A binder for this site on a bacterial virulence factor domain-containing protein faces a mixed chemical problem. The surface, formed mostly by strands, sets exposed tryptophans and leucines beside closely spaced acidic and basic side chains. Covering nonpolar groups is generally favorable, but covering a charge strips away water that the binder must replace with polar contacts.

Target sequence: MLYDRASCNHLNSRDTDLMAEYQILSWHEIPAQIRVKDDEGRVQFELSPRFQEKIDEEAMKRGLAGSDEYLEGWKWGKKVQREGSAKEVAEALRQELEAAFEQ

Starting antibody Fv: VH: QVQLQQSGAEVMKPGASVKISCKGTGYTSTINSVEWVKQRPGHGLERIGEIILIYGFANYNEKFRGKATFTADKSSKTAYMQLSSLTSEDSAVYYCARPASEDLTEWYWGQGTSVTVSS VL: DVLMTQTPLSLPVSLGDQASISCRSSQSNKRLKNNKNVEWYLQKPGQSPKLLIYKVSNRESGVPDRFSGSGSGTDFTLKISRVEAEDLGVYYCFQDLNFTLTFGGGTKLEIK

The two are predicted to dock like this:
Amino acid sequence: MLYDRASCNHLNSRDTDLMAEYQILSWHEIPAQIRVKDDEGRVQFELSPRFQEKIDEEAMKRGLAGSDEYLEGWKWGKKVQREGSAKEVAEALRQELEAAFEQ
Amino acid sequence: QVQLQQSGAEVMKPGASVKISCKGTGYTSTINSVEWVKQRPGHGLERIGEIILIYGFANYNEKFRGKATFTADKSSKTAYMQLSSLTSEDSAVYYCARPASEDLTEWYWGQGTSVTVSS
Amino acid sequence: DVLMTQTPLSLPVSLGDQASISCRSSQSNKRLKNNKNVEWYLQKPGQSPKLLIYKVSNRESGVPDRFSGSGSGTDFTLKISRVEAEDLGVYYCFQDLNFTLTFGGGTKLEIK
Repeated sequence: MLYDRASCNHLNSRDTDLMAEYQILSWHEIPAQIRVKDDEGRVQFELSPRFQEKIDEEAMKRGLAGSDEYLEGWKWGKKVQREGSAKEVAEALRQELEAAFEQ
Repeated sequence: QVQLQQSGAEVMKPGASVKISCKGTGYTSTINSVEWVKQRPGHGLERIGEIILIYGFANYNEKFRGKATFTADKSSKTAYMQLSSLTSEDSAVYYCARPASEDLTEWYWGQGTSVTVSS
Repeated sequence: DVLMTQTPLSLPVSLGDQASISCRSSQSNKRLKNNKNVEWYLQKPGQSPKLLIYKVSNRESGVPDRFSGSGSGTDFTLKISRVEAEDLGVYYCFQDLNFTLTFGGGTKLEIK
């Protein structure tokens, strides 16, 4: 699915028909992956490697490395609706989560 | 092109466990999910759950919690499903499936693994 | 849990007949009300399912134009305008709803 959608009528380039729903895969509070769907399909991808590195650090700190308790920390978050195509929402979420990591 | 190769047919006794493999080739750069699907005549296709290989994270259909256990070897891109405490209701063809692309609008399927549980 | 109810379970036909297969989802996505993530598959004996129709109505490459899909919301239909011998097998509908894959129970298309 690409951003090259053509409109058959002249309407706003972004209009009210573009809604997406997403979930964030996290280990406890640390995000790692995003999945986003709209009426046409879905997109799923990893955040940058530093998120996994942070998860590994926190797991070591809690003494969970290599344990079943480590696996229990993974959870898909709540489903959230957001205006935009799946690809547009996915890119926006990537940028927001990457920026938040630096804070 | 993604190709999925599953392990061969299994004939098992009730109460045993079986482990089925699904090895992928023709890599996608961003998709690491493998879905497991059960097909029994008269019941159609049932989703068992998914595993995300790079995390080892499994998410099960509640019906199969305790019956199925997913594991993965991310370096060989192989997913595994173990079925425990086998009964005749577990006799089925089991498929693995992966998305064809990042758009997730098409799926590649393994060839299926037949499990037969007989007394 | 989301269920896909597919009817009929068995569809005996003569070659050249029209065939119609229905699939109903027990739920819609109230947030994504025009969900088009619906597919139709044909499975022949000893083979894995093969995609025929994606996004409700689009034919996969190489699929004859005698196959057509339609529907919206919770109700979807596959039609075959003139059944040929190569069309025989079991048809499944498929939906990706709420990030969960669900399947119909199957319709066996067979000769009378």

All structures and binding outcomes here come from computation, and none has been measured. Numbering is sequential along each chain, without an antibody numbering scheme. Binder residues carry the prefix VH or VL, and unprefixed residues belong to the target.

In the starting design, the first running best, VH Y55 and VH F57 cover the nonpolar patch around L25 and W74. VL F99 lies among E21, Q23, R35, V36, K37 and R42, while the first VL binding loop meets the turn around D39.

## Variant 1

The variant with VH E50→R, VH D103→S and VL L32→F is predicted to bind far more weakly than the running best. Originally, VH E50 pairs with R35, VH D103 pairs with K87, and VL L32 rests against M19, E21, K37 and D38. No reliable pose emerges for the variant. Placing a positive charge opposite R35 is a plausible liability, though the edits cannot be separated.

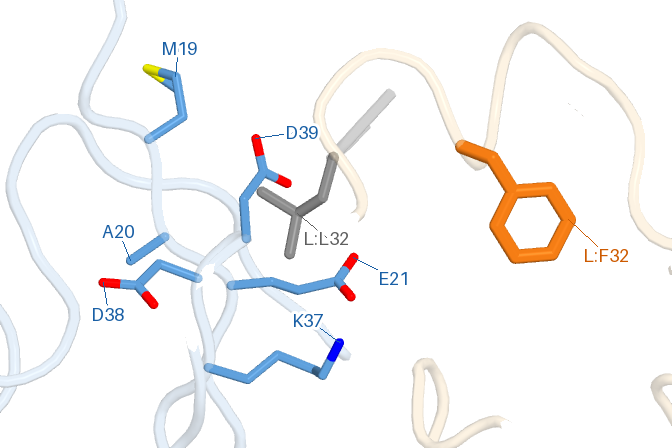
VL L32→F is overlaid on the earlier pose near M19, E21 and K37, with the old side chain gray, the new one orange and target residues blue. Each close-up shows one of several predicted models, with close polar atoms joined by dashes; the text goes by what most predictions agree on, which may be fewer bonds.

## Variant 2

For binding, VH G56→S with VL F99→Y is predicted to be highly detrimental. VH G56 only grazes L71, whereas VL F99 is surrounded by target residues. An added hydroxyl may be awkward there, but the variant's placement is too uncertain to show a cause.

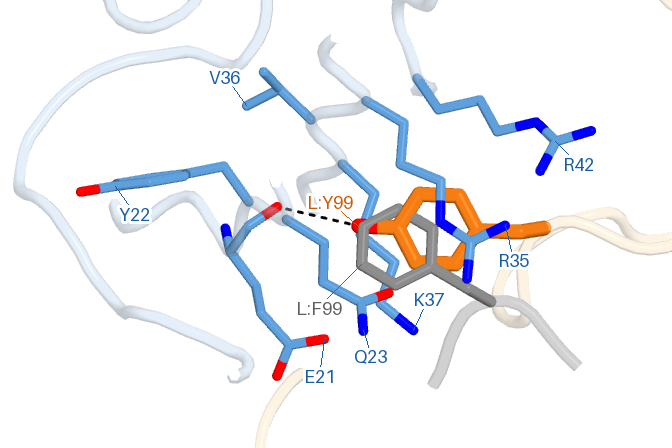
VL F99→Y is shown with E21, Q23, R35, K37 and R42.

## Variant 3

VH F57→H with VL F99→L is expected to weaken binding greatly. VH H57 stays against W74 and W76 and hydrogen-bonds to the W74 backbone, but loses L25. VL L99 keeps most of the old ring's neighbors, exchanging V36 for Y22 and K79. The more polar histidine may be a poor match for the nonpolar patch.

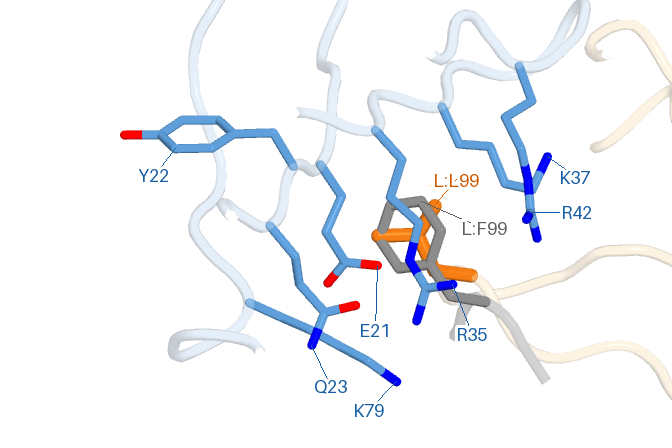
VL F99→L is shown with E21, Y22, R35, K37 and K79.

## Variant 4

The variant carrying VH F57→K and VL N34→D is modelled as sharply affinity-lowering. It has no dependable pose, so any explanation rests on the old contacts. Lysine removes the ring covering L25, W74 and W76, while aspartate brings a negative charge near D39. Either could be costly.

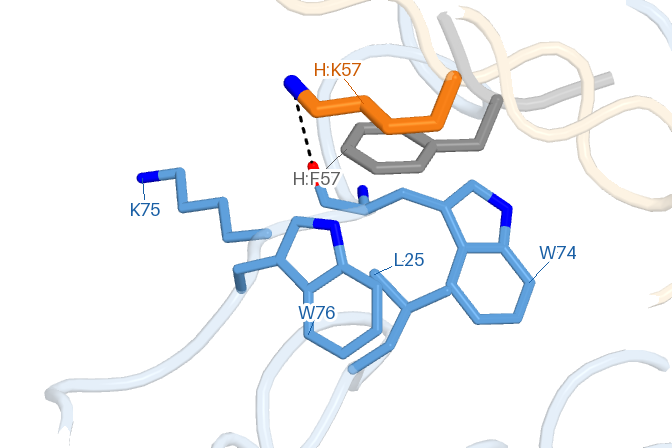
VH F57→K is shown with L25, W74, K75 and W76.

## Variant 5

Consider VH I52→W with VL F99→R, which greatly worsens predicted binding. VH I52 lies against W76, where a bulkier group may not fit, and VL R99 would sit among the positive R35, K37 and R42. Crowding and repulsion remain conjectures because no clear bound arrangement is found.

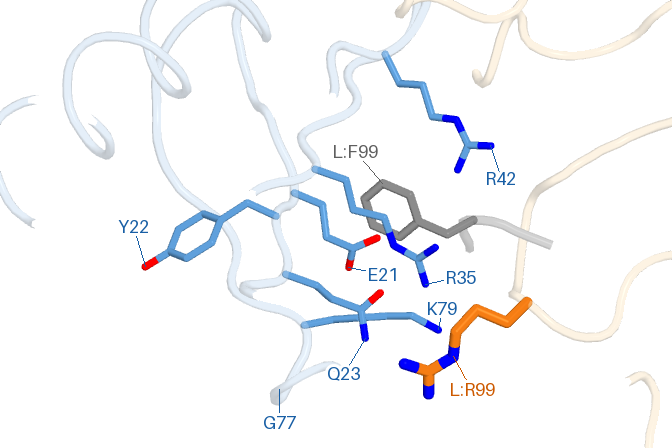
VL F99→R is overlaid on the earlier pose near E21, R35, R42 and K79.

## Variant 6

The variant with VL K36→Y, VL N37→R and VL D96→Y is predicted to show much weaker binding than the running best. The original residues form a polar network: VL K36 pairs with E40, VL D96 pairs with R42, and VL N37 hydrogen-bonds to the backbone of D38 and G41. The variant cannot be placed reliably, perhaps because tyrosine can replace neither salt bridge.

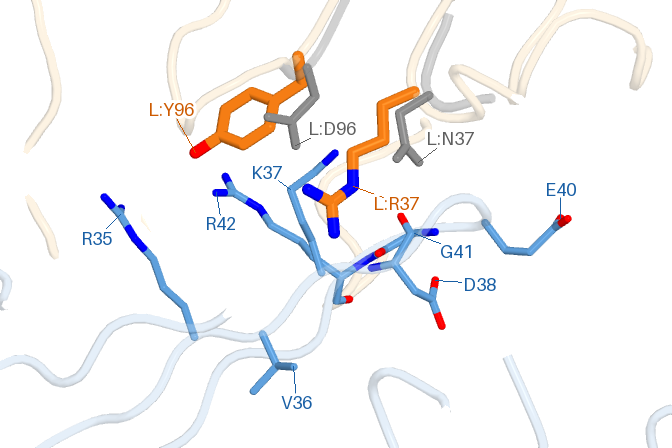
VL N37→R and VL D96→Y are overlaid on the earlier pose near K37, D38, G41 and R42.

## Variant 7

For binding, VH G56→E with VL F99→Y is computed to be detrimental. VH E56, like the glycine, only brushes L71. VL Y99 hydrogen-bonds to the E21 backbone but gives up close contact with V36 and R42. The new bond may not repay the lost packing, although the glutamate could also contribute.

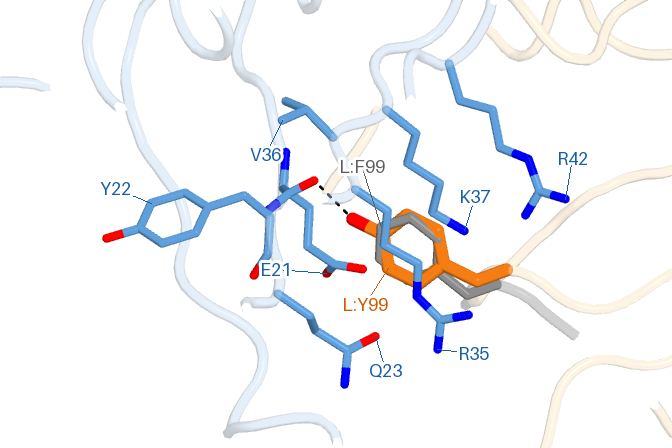
VL F99→Y is shown with E21, Q23, R35, V36 and R42.

## Variant 8

VH S33→T with VH W107→Q is expected to weaken binding. The threonine, like the serine, makes only glancing contact with Q44. The glutamine loses the tryptophan's light touch on R42, and nearby VH L104 loses its packing there too. This suggests that VH W107 helps support its loop.

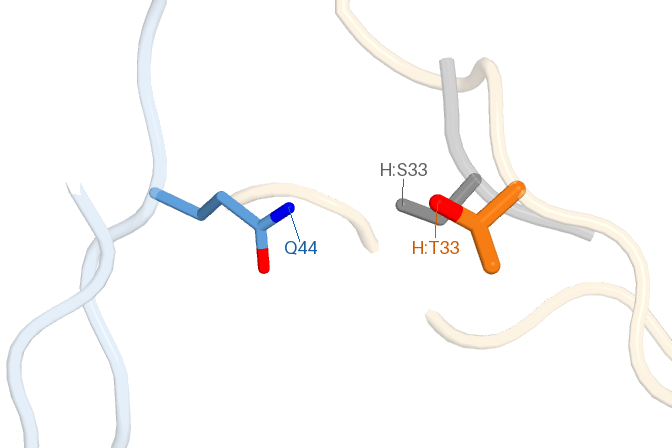
VH S33→T is shown beside Q44.

## Variant 9

The variant carrying VH I31→S and VL F99→L is modelled as affinity-enhancing and becomes the running best. VH I31 has no persistent contact, whereas VH S31 makes a backbone hydrogen bond with Q33 and rests against E46. Hydrogen bonds also appear from VH Y55 to Q33 and from VL N29 to Q81. VL L99 has the same neighbors as in variant 3, so the opposite outcomes probably reflect the accompanying VH edits.

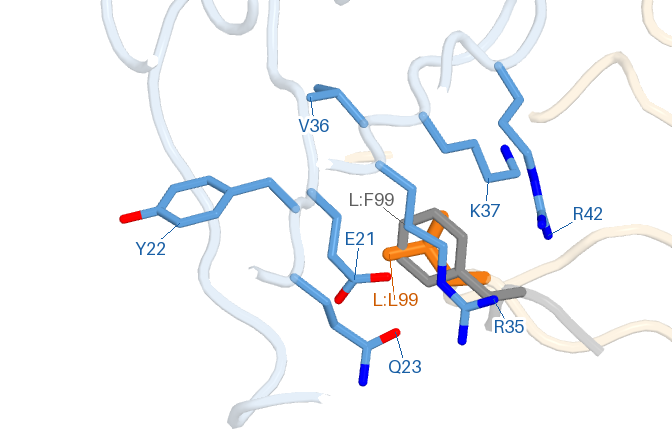
VL F99→L is shown with E21, Y22, Q23, R35 and K37.

## Variant 10

Consider VH D103→F with VL N98→S, which improves predicted binding and is carried forward. In the running best, VH D103 merely skims R42, V43 and K87, so there is no longer a salt bridge to sacrifice. The phenylalanine settles against V43. VL S98 keeps the backbone hydrogen bond with K79 and adds a bond to E21. Either gain may outweigh the loss of the bond between VL N29 and Q81.

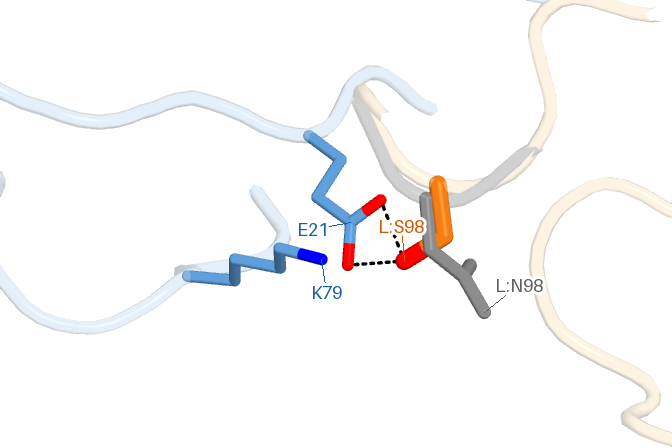
VL N98→S is shown with E21 and K79.

## Variant 11

The variant with VH E102→G and VL R31→N is expected to bind on par with the running best, and it is not kept. VH E102 has only faint contacts to lose. VL N31 gives up the salt bridge to E21 but retains Q81 and reaches M19, while VL K55 gains a salt bridge to E40. Losses and gains may roughly cancel.

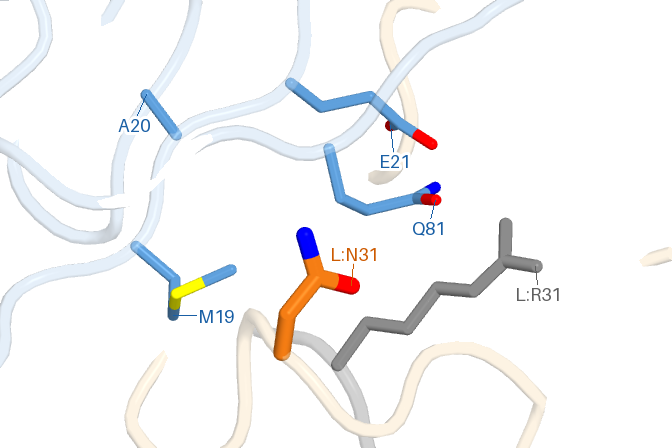
VL R31→N is shown with M19, E21 and Q81.

## Variant 12

For binding, the combination of VH A100→G, VH S101→N and VL L99→F is predicted to be beneficial, giving a new running best. The restored ring regains V36, although the backbone hydrogen bond with R42 is lost. Neither VH position touches the target steadily before or after, so any effect is probably through loop shape. Elsewhere, VH W107 now lies against R42 and VL K55 pairs with E40, while VH Y55 and VL N35 lose hydrogen bonds. No single edit can take the credit.

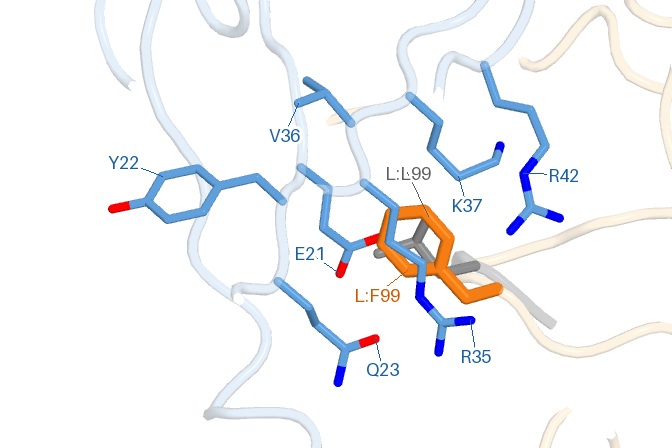
VL L99→F is shown with E21, R35, V36, K37 and R42.

## Variant 13

VH F103→S with VL N37→R is expected to weaken binding. By now VH F103 spreads across E40, G41, R42, A86 and K87, whereas serine scarcely reaches G41. VL R37 keeps the hydrogen bond to the D38 backbone and adds one to G41, but brings its charge close to K37. Lost packing and repulsion are both plausible causes.

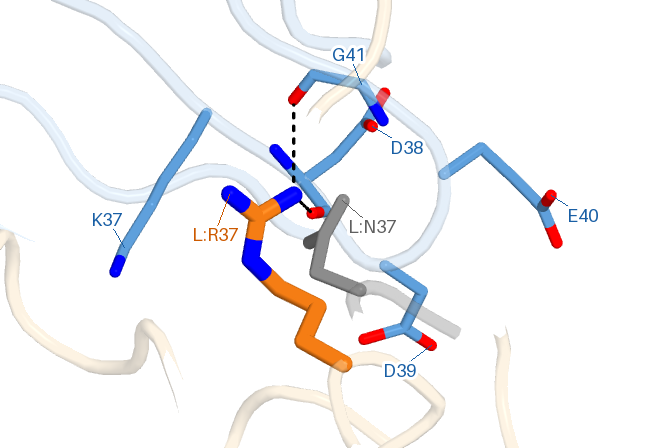
VL N37→R is shown with K37, D38, D39 and G41.

## Variant 14

The variant carrying VL R31→T and VL D96→W is modelled as strongly affinity-lowering. The threonine loses contact with Q81. The tryptophan lies against R42 but forfeits the salt bridge to it and the backbone hydrogen bond with K37. Since variant 11 tolerates a replacement of VL R31, losing the aspartate is the likelier cause.

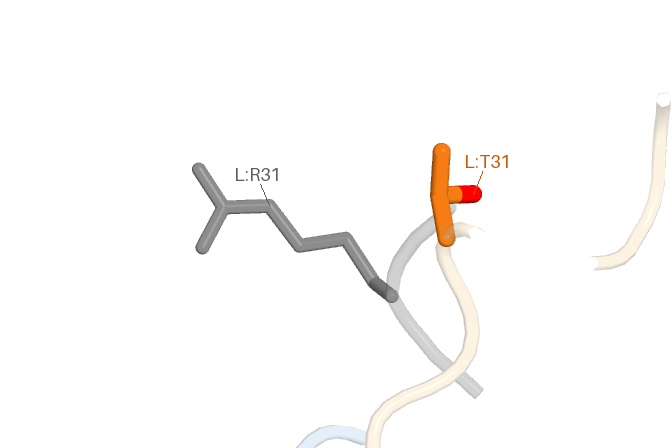
VL R31→T is shown with the old binder overlaid on the new pose and no target residue near enough to draw.

## Variant 15

Consider VH F57→K, VH P99→L and VL L32→F, which together greatly worsen predicted binding. VH K57 holds on to W74 but loses L25, K75 and W76. VH L99 makes closer contact with R42, and VL F32 trades M19 for E21, D38 and D39. As in variants 3 and 4, replacing VH F57 accompanies a large loss, which implicates that ring without isolating it.

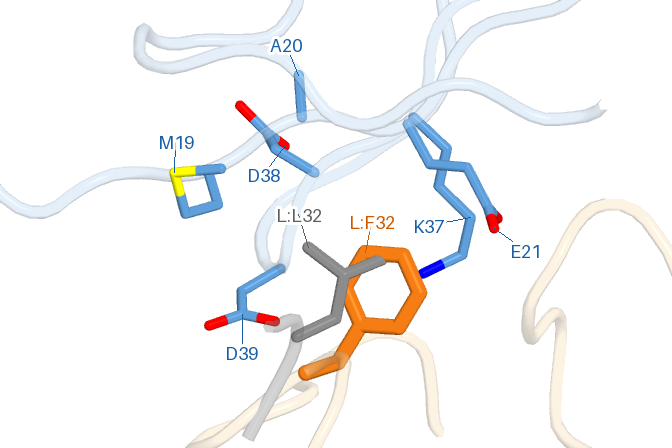
VL L32→F is shown with M19, E21, D38 and D39.

## The resulting design

The overall best is variant 12, which has a confidently modelled interface and is predicted to bind far better than the start. It carries VH I31→S, VH A100→G, VH S101→N, VH D103→F and VL N98→S, with VL F99 restored.

Final sequence: VH: QVQLQQSGAEVMKPGASVKISCKGTGYTSTSNSVEWVKQRPGHGLERIGEIILIYGFANYNEKFRGKATFTADKSSKTAYMQLSSLTSEDSAVYYCARPGNEFLTEWYWGQGTSVTVSS VL: DVLMTQTPLSLPVSLGDQASISCRSSQSNKRLKNNKNVEWYLQKPGQSPKLLIYKVSNRESGVPDRFSGSGSGTDFTLKISRVEAEDLGVYYCFQDLSFTLTFGGGTKLEIK

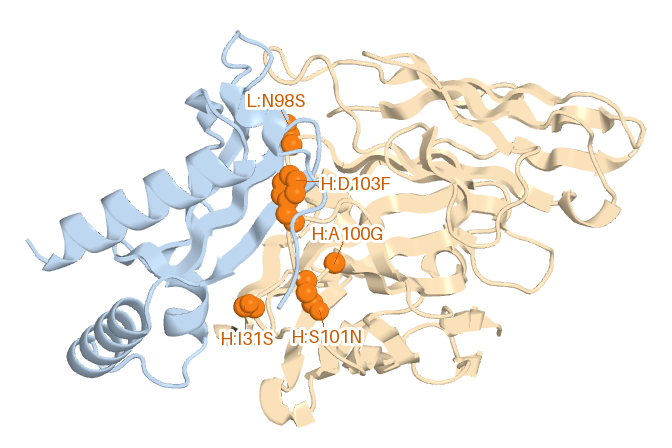
The whole final complex is shown with the target pale blue, the binder pale orange and side chains that differ from the start as orange spheres.

Because every variant combines edits, preferences at single positions are inferences. The predictions favor aromatic rings at VH Y55 and VH F57 over the patch formed by L25, W74 and W76, and at VH F103 and VH W107 near R42. They favor a nonpolar side chain at VL position 99, where phenylalanine and leucine both appear in improved designs. Small polar residues suit VH position 31 and VL position 98.

Around this packing, the predictions favor matched charges, with VH E50 opposite R35, VL D96 opposite R42, and VL K36 and VL K55 opposite E40. A neutral VL N37 suits the D38 backbone. The predictions disfavor polar replacements for VH F57, tyrosine or arginine in place of VL F99, bulky rings in place of VL D96, and added positive charge beside the target's R35, K37 and R42.